A lone tyrosine stands out in this binding site, where a helix gives way to a long loop. The target is a DUF721 domain-containing protein from Cryptobacteroides, possibly just one domain of it, and the binder is an antibody Fv.

Target: MKMSKIIDRADAVQMDHLVKGFIREMQIAAGLDSQLVREAWDKASGAGAYTLGCSYRNGRLYVSISTSVQRSRLLLQKRSIMNEINRILSYDSLFTGKADGTPPVTDIIMK

Starting antibody: VH: EVQLQQSGTVLARPGTSVKMSCKASGYTFTDHPIHWVKQRPGQGLEWIGSIAIRKGKTNYKQKFKGKAKLTAVTSASTAYMEVNSLTNEDSAVYYCTRWNPETGFDYWGQGTLVTVSA VL: DIQMTQTTSSLSASLGDRVTIGCRASQDINYYLNWYQQKPDGAVRLLIYYADNLLSGVPSRFSGSGSGTHFSLTISNLEQEDIGTYFCHQFFSSPHTFGSGTKLEIK

Co-folded model of the target and the binder:
């Protein structure tokens, strides 16, 4: 349905409802994408058991790893893990992030 | 075998529009975005934009927003690009290419030559 | 926008030679760089993906190296069919950008 059906003037209240609905949809999509990135991290790294926290923003994946030994080991695999995450996301039909042929995850920050 | 077959040479006058096609075969059309690339005579490659068929999303290089329009017809496995308000600067070969997330632009069409002359 | 620089615009070499074509990015692009060959008739094909991976079906005399901002494509044992123009391509961030190309001729 086309957004161009705007509008008419008596519809200031209806326009407000459309804007709020659009914002809610954007928030749900962003939350789903973050969940999909976290799931891809678990699959790609095999480190779900060692992951204390995992968040995704601005192309960066932030992970908190439970031990320094595990963190060091995962850092050596960083390129492989990141490539696998981006591969998983590229085939995910629900992931709404970048669709322009650039990688959604460009760095992994391990704490 | 993957193929991208592009429409033929276009001779156009300034101020008009051209719509060119890119017919895909040998793979599931909706699985791979189609990107478009411009090459002026004797020059390099310039990315125009992309259409993510499954996700229904287009992305454009800034200079081509409003200048190029990317569409697709899934039932025909065909992507289209329309370039409006043609000038001499639009004279080029235009390629369509398939994006493979594991490798990159792994298959290219043969190109569509557009010549704009007064 | 990320600029991709190929300083050498054309290069002439003999059959059997080893040729190296360079490409520099204006910022760190990790390994998100591909190499393409454009034949004289205009046909384009992918050779190397993610900086150093040889695409299946491409002769093993082609290889890629580099990361960050400096990349190279090497063709060993040059053959007549290698005539064409070679482009590097970054896909680290939008817009995708290409180097200006290096034209390879066999003398």
């Amino acid at each position: 349905m086309k957004m161009s059906k705007i509008i008419d003037r008596a519809d200031a209240v209806q326009m407000d409802h459309l804007v709020k609905g659009f914002i809610r949809e954007m928030q749900i999509a962003a939350g789903l994408d973050s969940q999909l990135v976290r799931e891809a991290w678990d699959k790609a790294s095999g480190a779900g058991a060692y992951t204390l926290g995992c968040s995704y923003r601005n192309g960066r994946l932030y992970v908190s790893i439970s031990t320094s030994v595990q963190r060091s080991r995962l850092l050596l695999q960083k390129r492989s893990i990141m490539n696998e995450i981006n591969r998983i996301l590229s085939y995910d039909s629900l992931f709404t992030g970048k669709a322009d042929g650039t990688p959604p995850v460009t760095d992994i920050i391990m704490k | 075998e993957v193929q991208l077959q592009q429409s033929g040479t276009v001779l156009a006058r300034p101020g008009t529009s051209v719509k060119m096609s890119c017919k895909a075969s040998g793979y599931t059309f909706t699985d791979h975005p189609i990107h478009w690339v411009k090459q002026r005579p004797g020059q390099g490659l310039e990315w125009i934009g992309s259409i993510a068929i499954r996700k229904g999303k287009t992305n454009y290089k800034q200079k081509f927003k409003g200048k190029a329009k990317l569409t697709a017809v899934t039932s025909a496995s065909t992507a289209y690009m329309e370039v409006n308000s043609l000038t001499n600067e639009d004279s080029a070969v235009y390629y369509c290419t398939r994006w493979n997330p594991e490798t990159g632009f792994d298959y290219w069409g043969q190109g569509t030559l557009v010549t704009v002359s007064a | 926008d990320i600029q991709m620089t190929q300083t050498t615009s054309s290069l002439s070499a003999s059959l059997g030679d080893r040729v190296t074509i360079g490409c520099r990015a204006s910022q760190d692009i990790n390994y998100y760089l591909n190499w393409y060959q454009q034949k004289p008739d205009g046909a384009v094909r992918l050779l190397i993906y993610y900086a150093d991976n040889l695409l299946s079906g491409v002769p093993s005399r082609f290889s890629g190296s580099g990361s960050g901002t400096h990349f190279s494509l090497t063709i060993s044992n040059l053959e007549q069919e290698d005539i064409g123009t070679y482009f590097c391509h970054q896909f680290f961030s939008s817009p995708h950008t290409f180097g200006s190309g290096t034209k390879l001729e066999i003398k």

All structures and binding effects here are computed predictions, not experimental findings. Numbering is sequential along each chain, and antibody residues are marked heavy-chain or light-chain. The starting antibody is the current lead until a variant displaces it.

## Light-chain 94

The first variant has aspartate in place of light-chain Ser94, which grazes the target's Asp100 and Thr102. Predicted binding is unchanged. The aspartate brushes only Thr102, and contacts to Asp100 shift toward the heavy chain, perhaps accommodating the like charge.

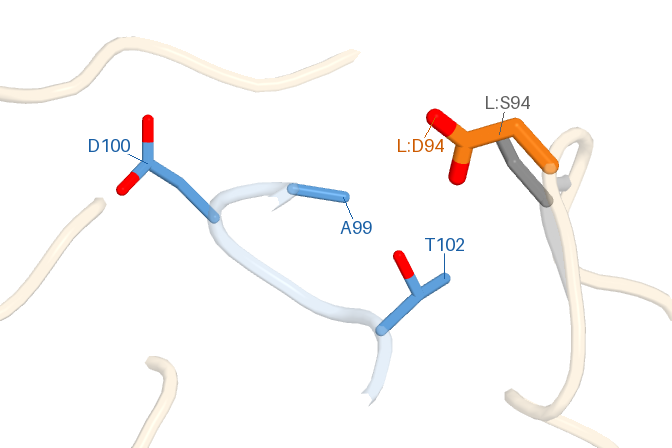
Aspartate at light-chain 94 near target Asp100 and Thr102, with old side chains gray, new ones orange and the target blue. Only one of the repeated predictions is pictured each time, with dashes for its possible hydrogen bonds; only those that persist from model to model count as bonds in the text.

## Heavy-chain 59, light-chain 32 and 91

Threonine replaces heavy-chain Asn59, which rests on target Asp100. Arginine replaces light-chain Tyr32, against target Pro103, and lysine replaces light-chain Phe91, near target residues 101–103. The variant is predicted to bind far worse, with no reliable docking. Two positive charges may suit this uncharged stretch poorly, though no substitution is isolated.

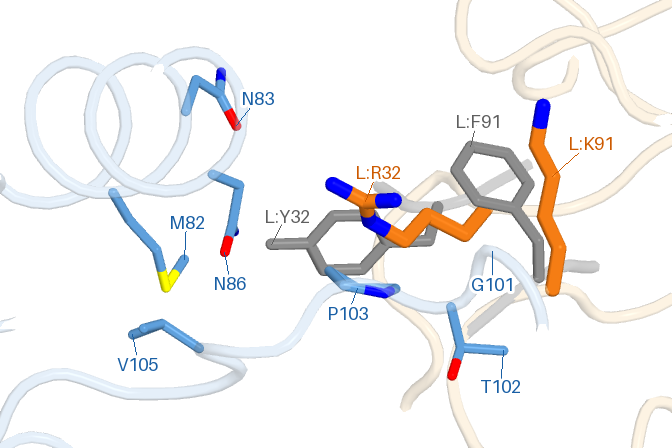
Light-chain Arg32 and Lys91 near target Gly101, Thr102 and Pro103.

## Heavy-chain 102

Here tryptophan stands in place of heavy-chain Glu102, which lies against target Arg87. Expected binding holds steady. The ring keeps Arg87 and reaches the target's Tyr91, so added surface may offset the lost charge pairing.

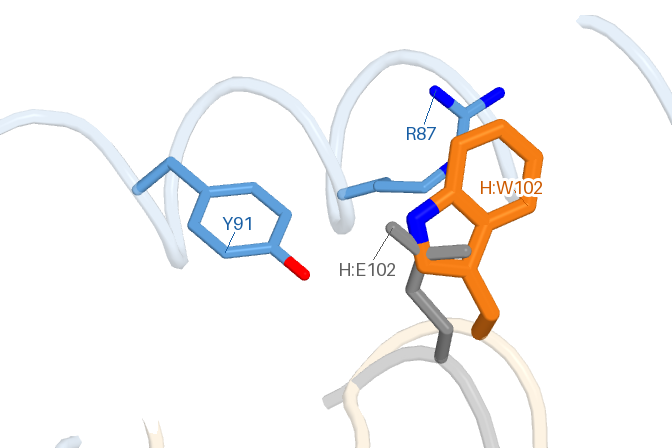
Heavy-chain Trp102 with target Arg87 and Tyr91.

## Light-chain 93

Proline takes the place of light-chain Ser93, which only skims target Thr102. This is predicted to destabilize the complex severely, leaving its arrangement uncertain. So faint a contact cannot explain that; proline probably distorts the CDR-L3 backbone.

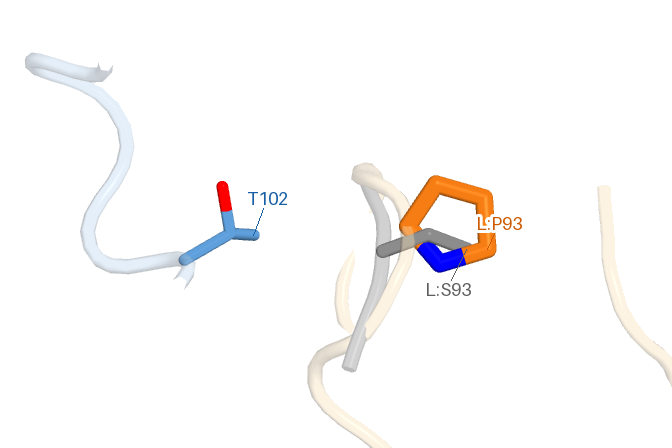
Light-chain Pro93 beside target Thr102.

## Heavy-chain 102, light-chain 50 and 96

Tryptophan again replaces heavy-chain Glu102, by target Arg87. Glutamate replaces light-chain Tyr50, which contacts target Arg79 and Asn83, and tyrosine replaces light-chain His96, which hydrogen-bonds to the target's Asp100 backbone and touches Gly101. A much weaker binder is expected, and no dependable complex emerges. Tryptophan alone is neutral, so suspicion falls on the light-chain pair.

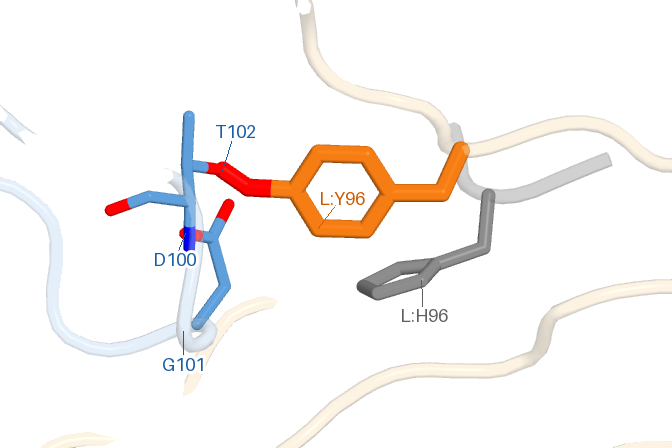
Light-chain Tyr96 with target Asp100, Gly101 and Thr102.

## Heavy-chain 100, light-chain 50 and 52

Aspartate replaces heavy-chain Asn100, at the fringe of target Tyr91. Phenylalanine replaces light-chain Tyr50, by target Arg79 and Asn83, and asparagine replaces light-chain Asp52, which salt-bridges Arg79. The prediction barely moves. Phenylalanine keeps both contacts and asparagine hydrogen-bonds to Arg79, suggesting that neither hydroxyl nor charge is essential.

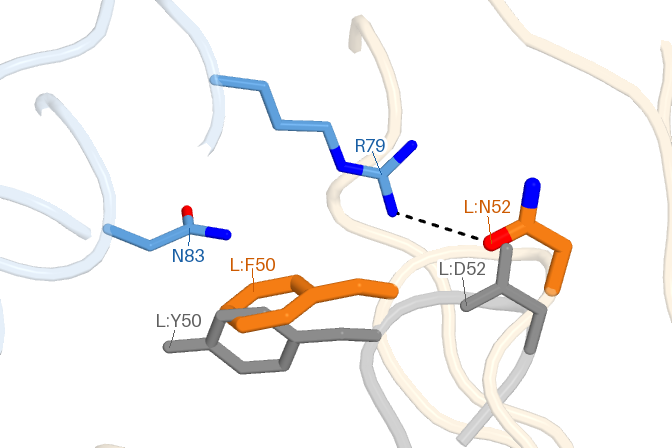
Light-chain Phe50 and Asn52 with target Arg79 and Asn83.

## Heavy-chain 50, light-chain 93

Aspartates go in place of heavy-chain Ser50, grazing target Ala99 and Asp100, and light-chain Ser93, grazing target Thr102. The complex is predicted to be about as stable. Light-chain Asp93 gains a salt bridge to target Lys98, possibly offset by heavy-chain Asp50 pressing against the like-charged Asp100.

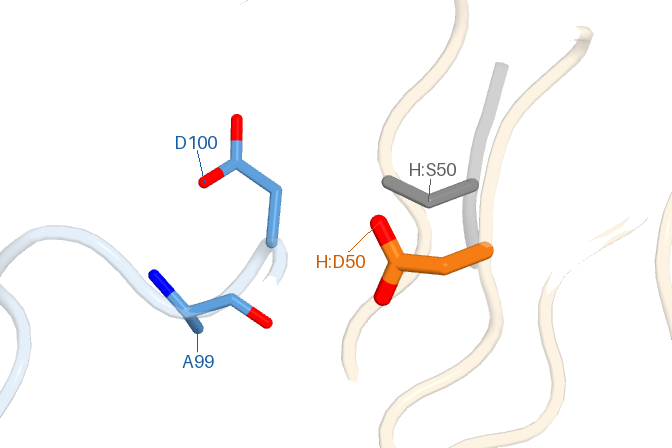
Heavy-chain Asp50 near target Ala99 and Asp100.

## Heavy-chain 50, light-chain 96

Alanine replaces heavy-chain Ser50, near target Ala99 and Asp100, and threonine replaces light-chain His96, the partner of Asp100's backbone and Gly101. This variant is predicted to bind worse. Alanine still brushes Ala99, but threonine makes no lasting contact, probably being too short to reach the loop.

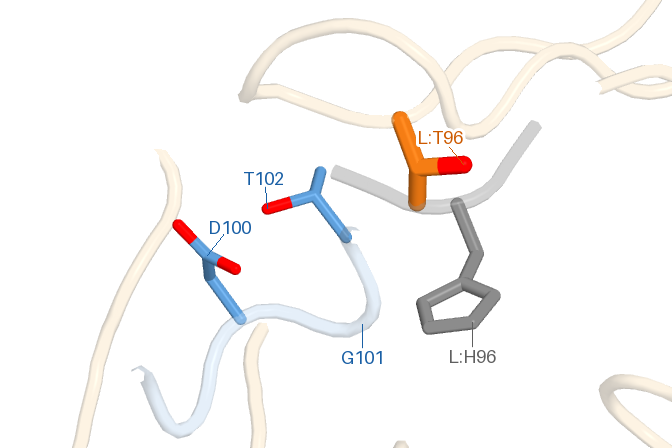
Light-chain Thr96 with target Asp100, Gly101 and Thr102.

## Heavy-chain 99, light-chain 94

Asparagine goes in place of heavy-chain Trp99, which sits on target Gly101, and threonine in place of light-chain Ser94, near target Asp100 and Thr102. The pair is predicted to stabilize the complex and becomes the current lead. Threonine packs against Asp100, asparagine only brushes Gly101, and light-chain Tyr31 gains a hydrogen bond to the target's Arg79 backbone. Removing bulk may let the loop settle, but either substitution could be responsible.

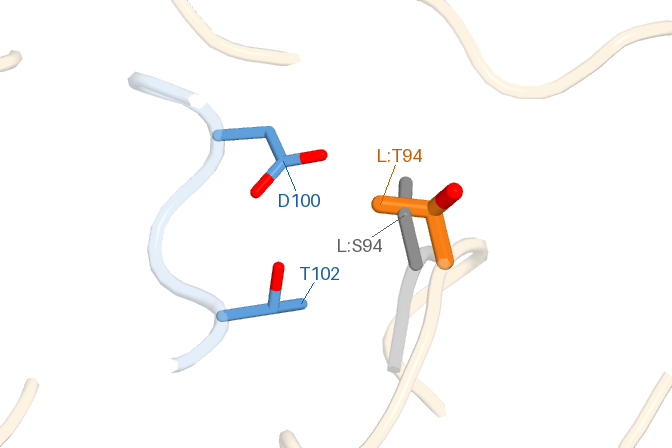
Light-chain Thr94 with target Asp100 and Thr102.

## Heavy-chain 35, 50 and 100

Valine replaces heavy-chain His35, now against target Asp100; asparagine replaces heavy-chain Ser50, near target Ala99 and Asp100; and tryptophan replaces heavy-chain Asn100, now without a steady contact. No real change in binding is predicted. Asparagine bonds to Ala99's backbone, valine loses touch and tryptophan skims target Tyr91, so gains and losses may cancel.

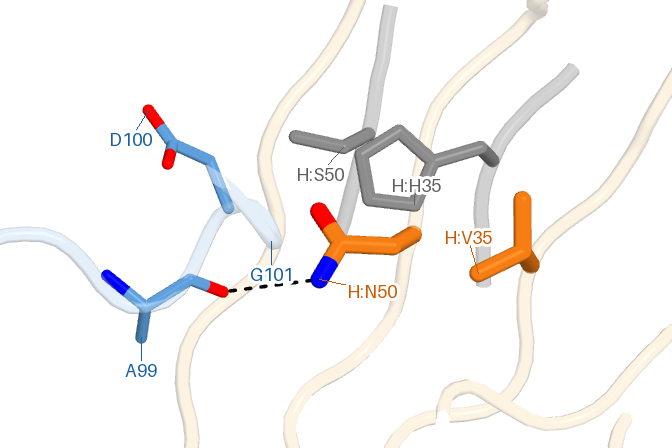
Heavy-chain Asn50 and Val35 near target Ala99, Asp100 and Gly101.

## Light-chain 30, 31 and 96

Methionine replaces light-chain Asn30, which bonds to the target's Thr106 backbone. Aspartate replaces light-chain Tyr31, spread across target Arg79, Met82 and Asn83, and asparagine replaces light-chain His96, at target Asp100 and Gly101. Predicted binding falls sharply, and the antibody finds no convincing placement. Disturbing three anchors together is probably too much.

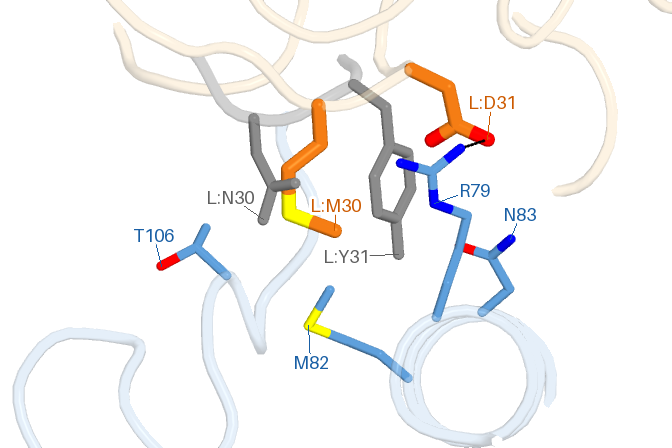
Light-chain Asp31 and Met30 with target Arg79, Met82, Asn83 and Thr106.

## Heavy-chain 31, light-chain 94

Glutamate replaces heavy-chain Asp31, which has no steady partner, and serine returns in place of light-chain Thr94, against target Asp100. An equally strong binder is expected. Glutamate also finds no partner, and serine's contact is lighter. This hints that heavy-chain Asn99 matters more than the threonine in the earlier gain.

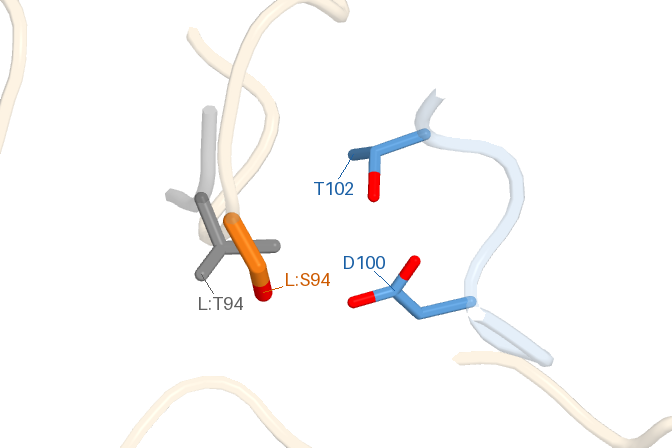
Light-chain Ser94 near target Asp100 and Thr102.

## Light-chain 32

Phenylalanine stands in place of light-chain Tyr32, which rests on target Pro103 and, in the current lead, bonds to the target's Val105 backbone. The variant is predicted to bind better and is carried forward. The hydrogen bond goes, but the ring keeps Pro103 and adds target Thr106, plausibly seating more snugly without its hydroxyl.

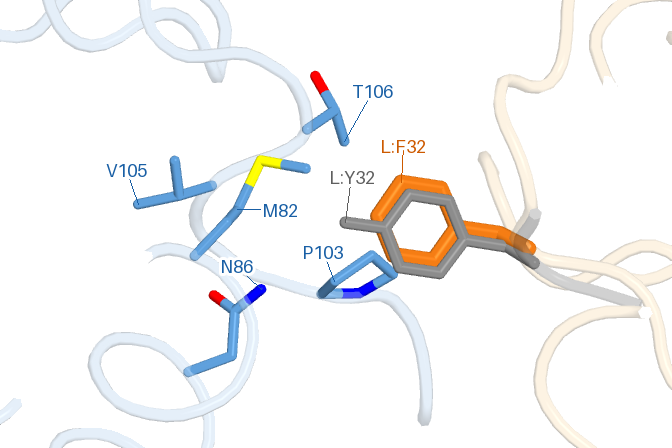
Light-chain Phe32 with target Pro103, Val105 and Thr106.

## Heavy-chain 31, 52 and 54

Arginine replaces heavy-chain Asp31 and leucine replaces heavy-chain Arg54, neither of which holds a contact, while asparagine replaces heavy-chain Ala52, grazing target Ala99. A stronger binder is expected, and this becomes the current lead. Arginine and leucine both meet target Tyr91, leucine also reaches target Ser93, and asparagine packs against Ala99. Heavy-chain His32 now hydrogen-bonds to Tyr91, and heavy-chain Lys55 engages target Leu89 and Ser90. Enclosing the tyrosine probably helps, though the credit cannot be divided.

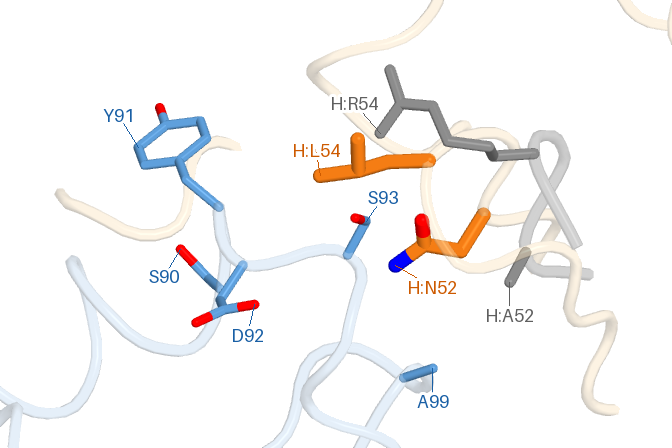
Heavy-chain Leu54 and Asn52 with target Tyr91, Ser93 and Ala99.

## Heavy-chain 32 and 102, light-chain 91

Phenylalanine replaces heavy-chain His32, bonded to target Tyr91; tryptophan replaces heavy-chain Glu102, by target Arg87; and glutamine replaces light-chain Phe91, near target residues 101–103. Together they are predicted to destabilize the complex greatly. Tryptophan reaches Tyr91 and glutamine bonds to the target's Gly101 backbone, but phenylalanine hardly touches Tyr91, and contacts to target Ser90 and Ser93 are lost. Losing the histidine may loosen this patch, or losing the light-chain ring may unsettle the antibody.

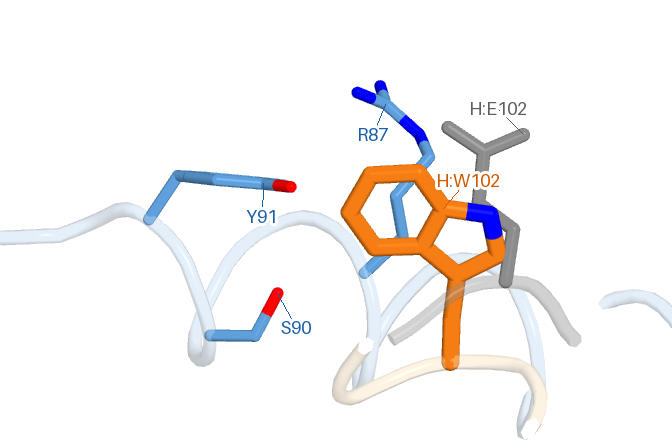
Heavy-chain Trp102 with target Arg87, Ser90 and Tyr91.

## Heavy-chain 32 and 59, light-chain 31

Tryptophan replaces heavy-chain His32, at target Tyr91, and isoleucine replaces heavy-chain Asn59, which bonds to the target's Ala99 backbone and touches Asp100. Histidine replaces light-chain Tyr31, on target Arg79, Met82 and Asn83. The result is expected to be a weaker binder. Both heavy-chain positions keep their packing but lose hydrogen bonds, and the smaller histidine misses Met82; any of these could contribute.

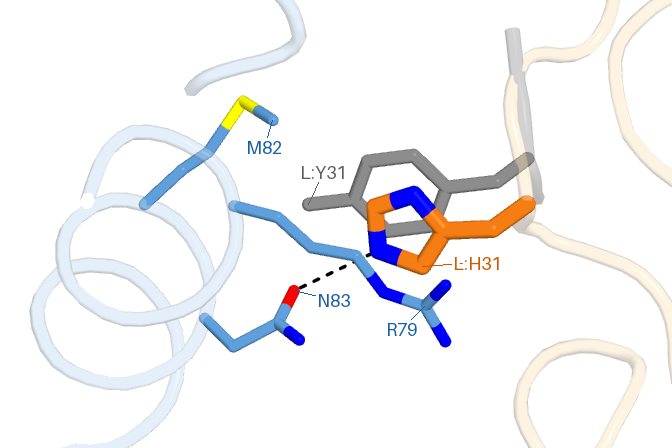
Light-chain His31 with target Arg79, Met82 and Asn83.

## Heavy-chain 102, light-chain 92 and 93

Methionine replaces heavy-chain Glu102, by target Arg87; glutamine replaces light-chain Phe92, on target Thr106; and glycine replaces light-chain Ser93, near target Thr102. Predicted stability stays level. Each keeps its predecessor's contact, suggesting fairly permissive positions.

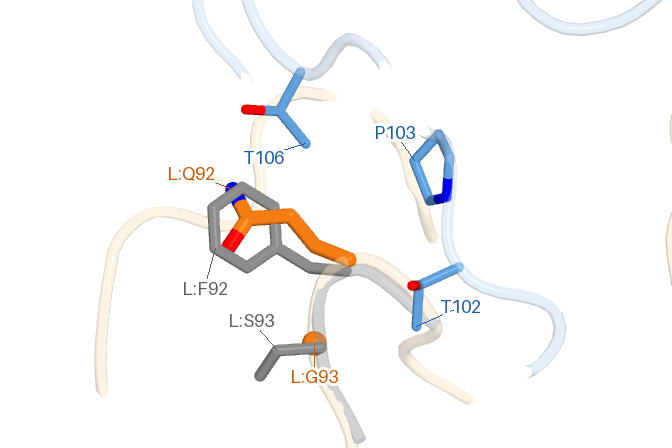
Light-chain Gln92 and Gly93 near target Thr102, Pro103 and Thr106.

## What the target wants

The best design carries heavy-chain Arg31, Asn52, Leu54 and Asn99 with light-chain Phe32 and Thr94. It is predicted to bind far better than the start, through a confidently modelled interface.

Best design: VH: EVQLQQSGTVLARPGTSVKMSCKASGYTFTRHPIHWVKQRPGQGLEWIGSINILKGKTNYKQKFKGKAKLTAVTSASTAYMEVNSLTNEDSAVYYCTRNNPETGFDYWGQGTLVTVSA VL: DIQMTQTTSSLSASLGDRVTIGCRASQDINYFLNWYQQKPDGAVRLLIYYADNLLSGVPSRFSGSGSGTHFSLTISNLEQEDIGTYFCHQFFSTPHTFGSGTKLEIK

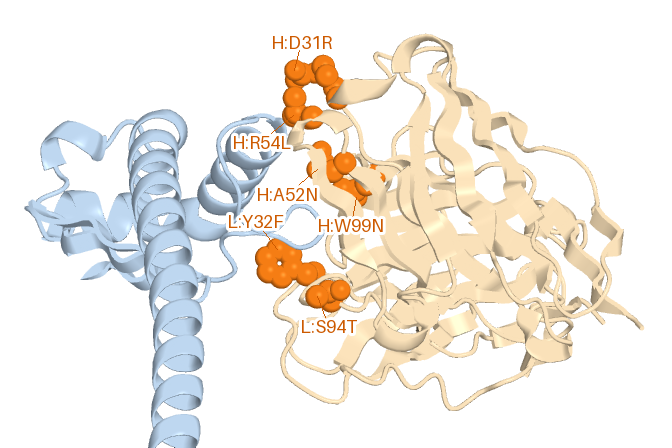
The whole complex, target pale blue and antibody pale orange, with side chains that differ from the start as orange spheres.

The predictions favor surrounding target Tyr91 with long or hydrophobic side chains at heavy-chain 31 and 54, plus hydrogen-bonding heavy-chain His32. The target's loop offers mainly backbone, suiting polar partners: heavy-chain Lys55, Lys57 and Asn59, and light-chain Asn30 and His96. Target Pro103 and Thr106 favor phenylalanine at light-chain 32, while the helix bearing Arg79 and Asn83 suits light-chain Tyr31, an aromatic at 50 and a hydrogen-bond acceptor at 52.

Heavy-chain 102 and light-chain 92 and 94 appear flexible in their requirements. The predictions argue against proline at light-chain 93. They also caution against replacing heavy-chain His32 or light-chain Tyr31, Phe91 or His96: every variant that does so is predicted to bind worse, although none of these is changed alone.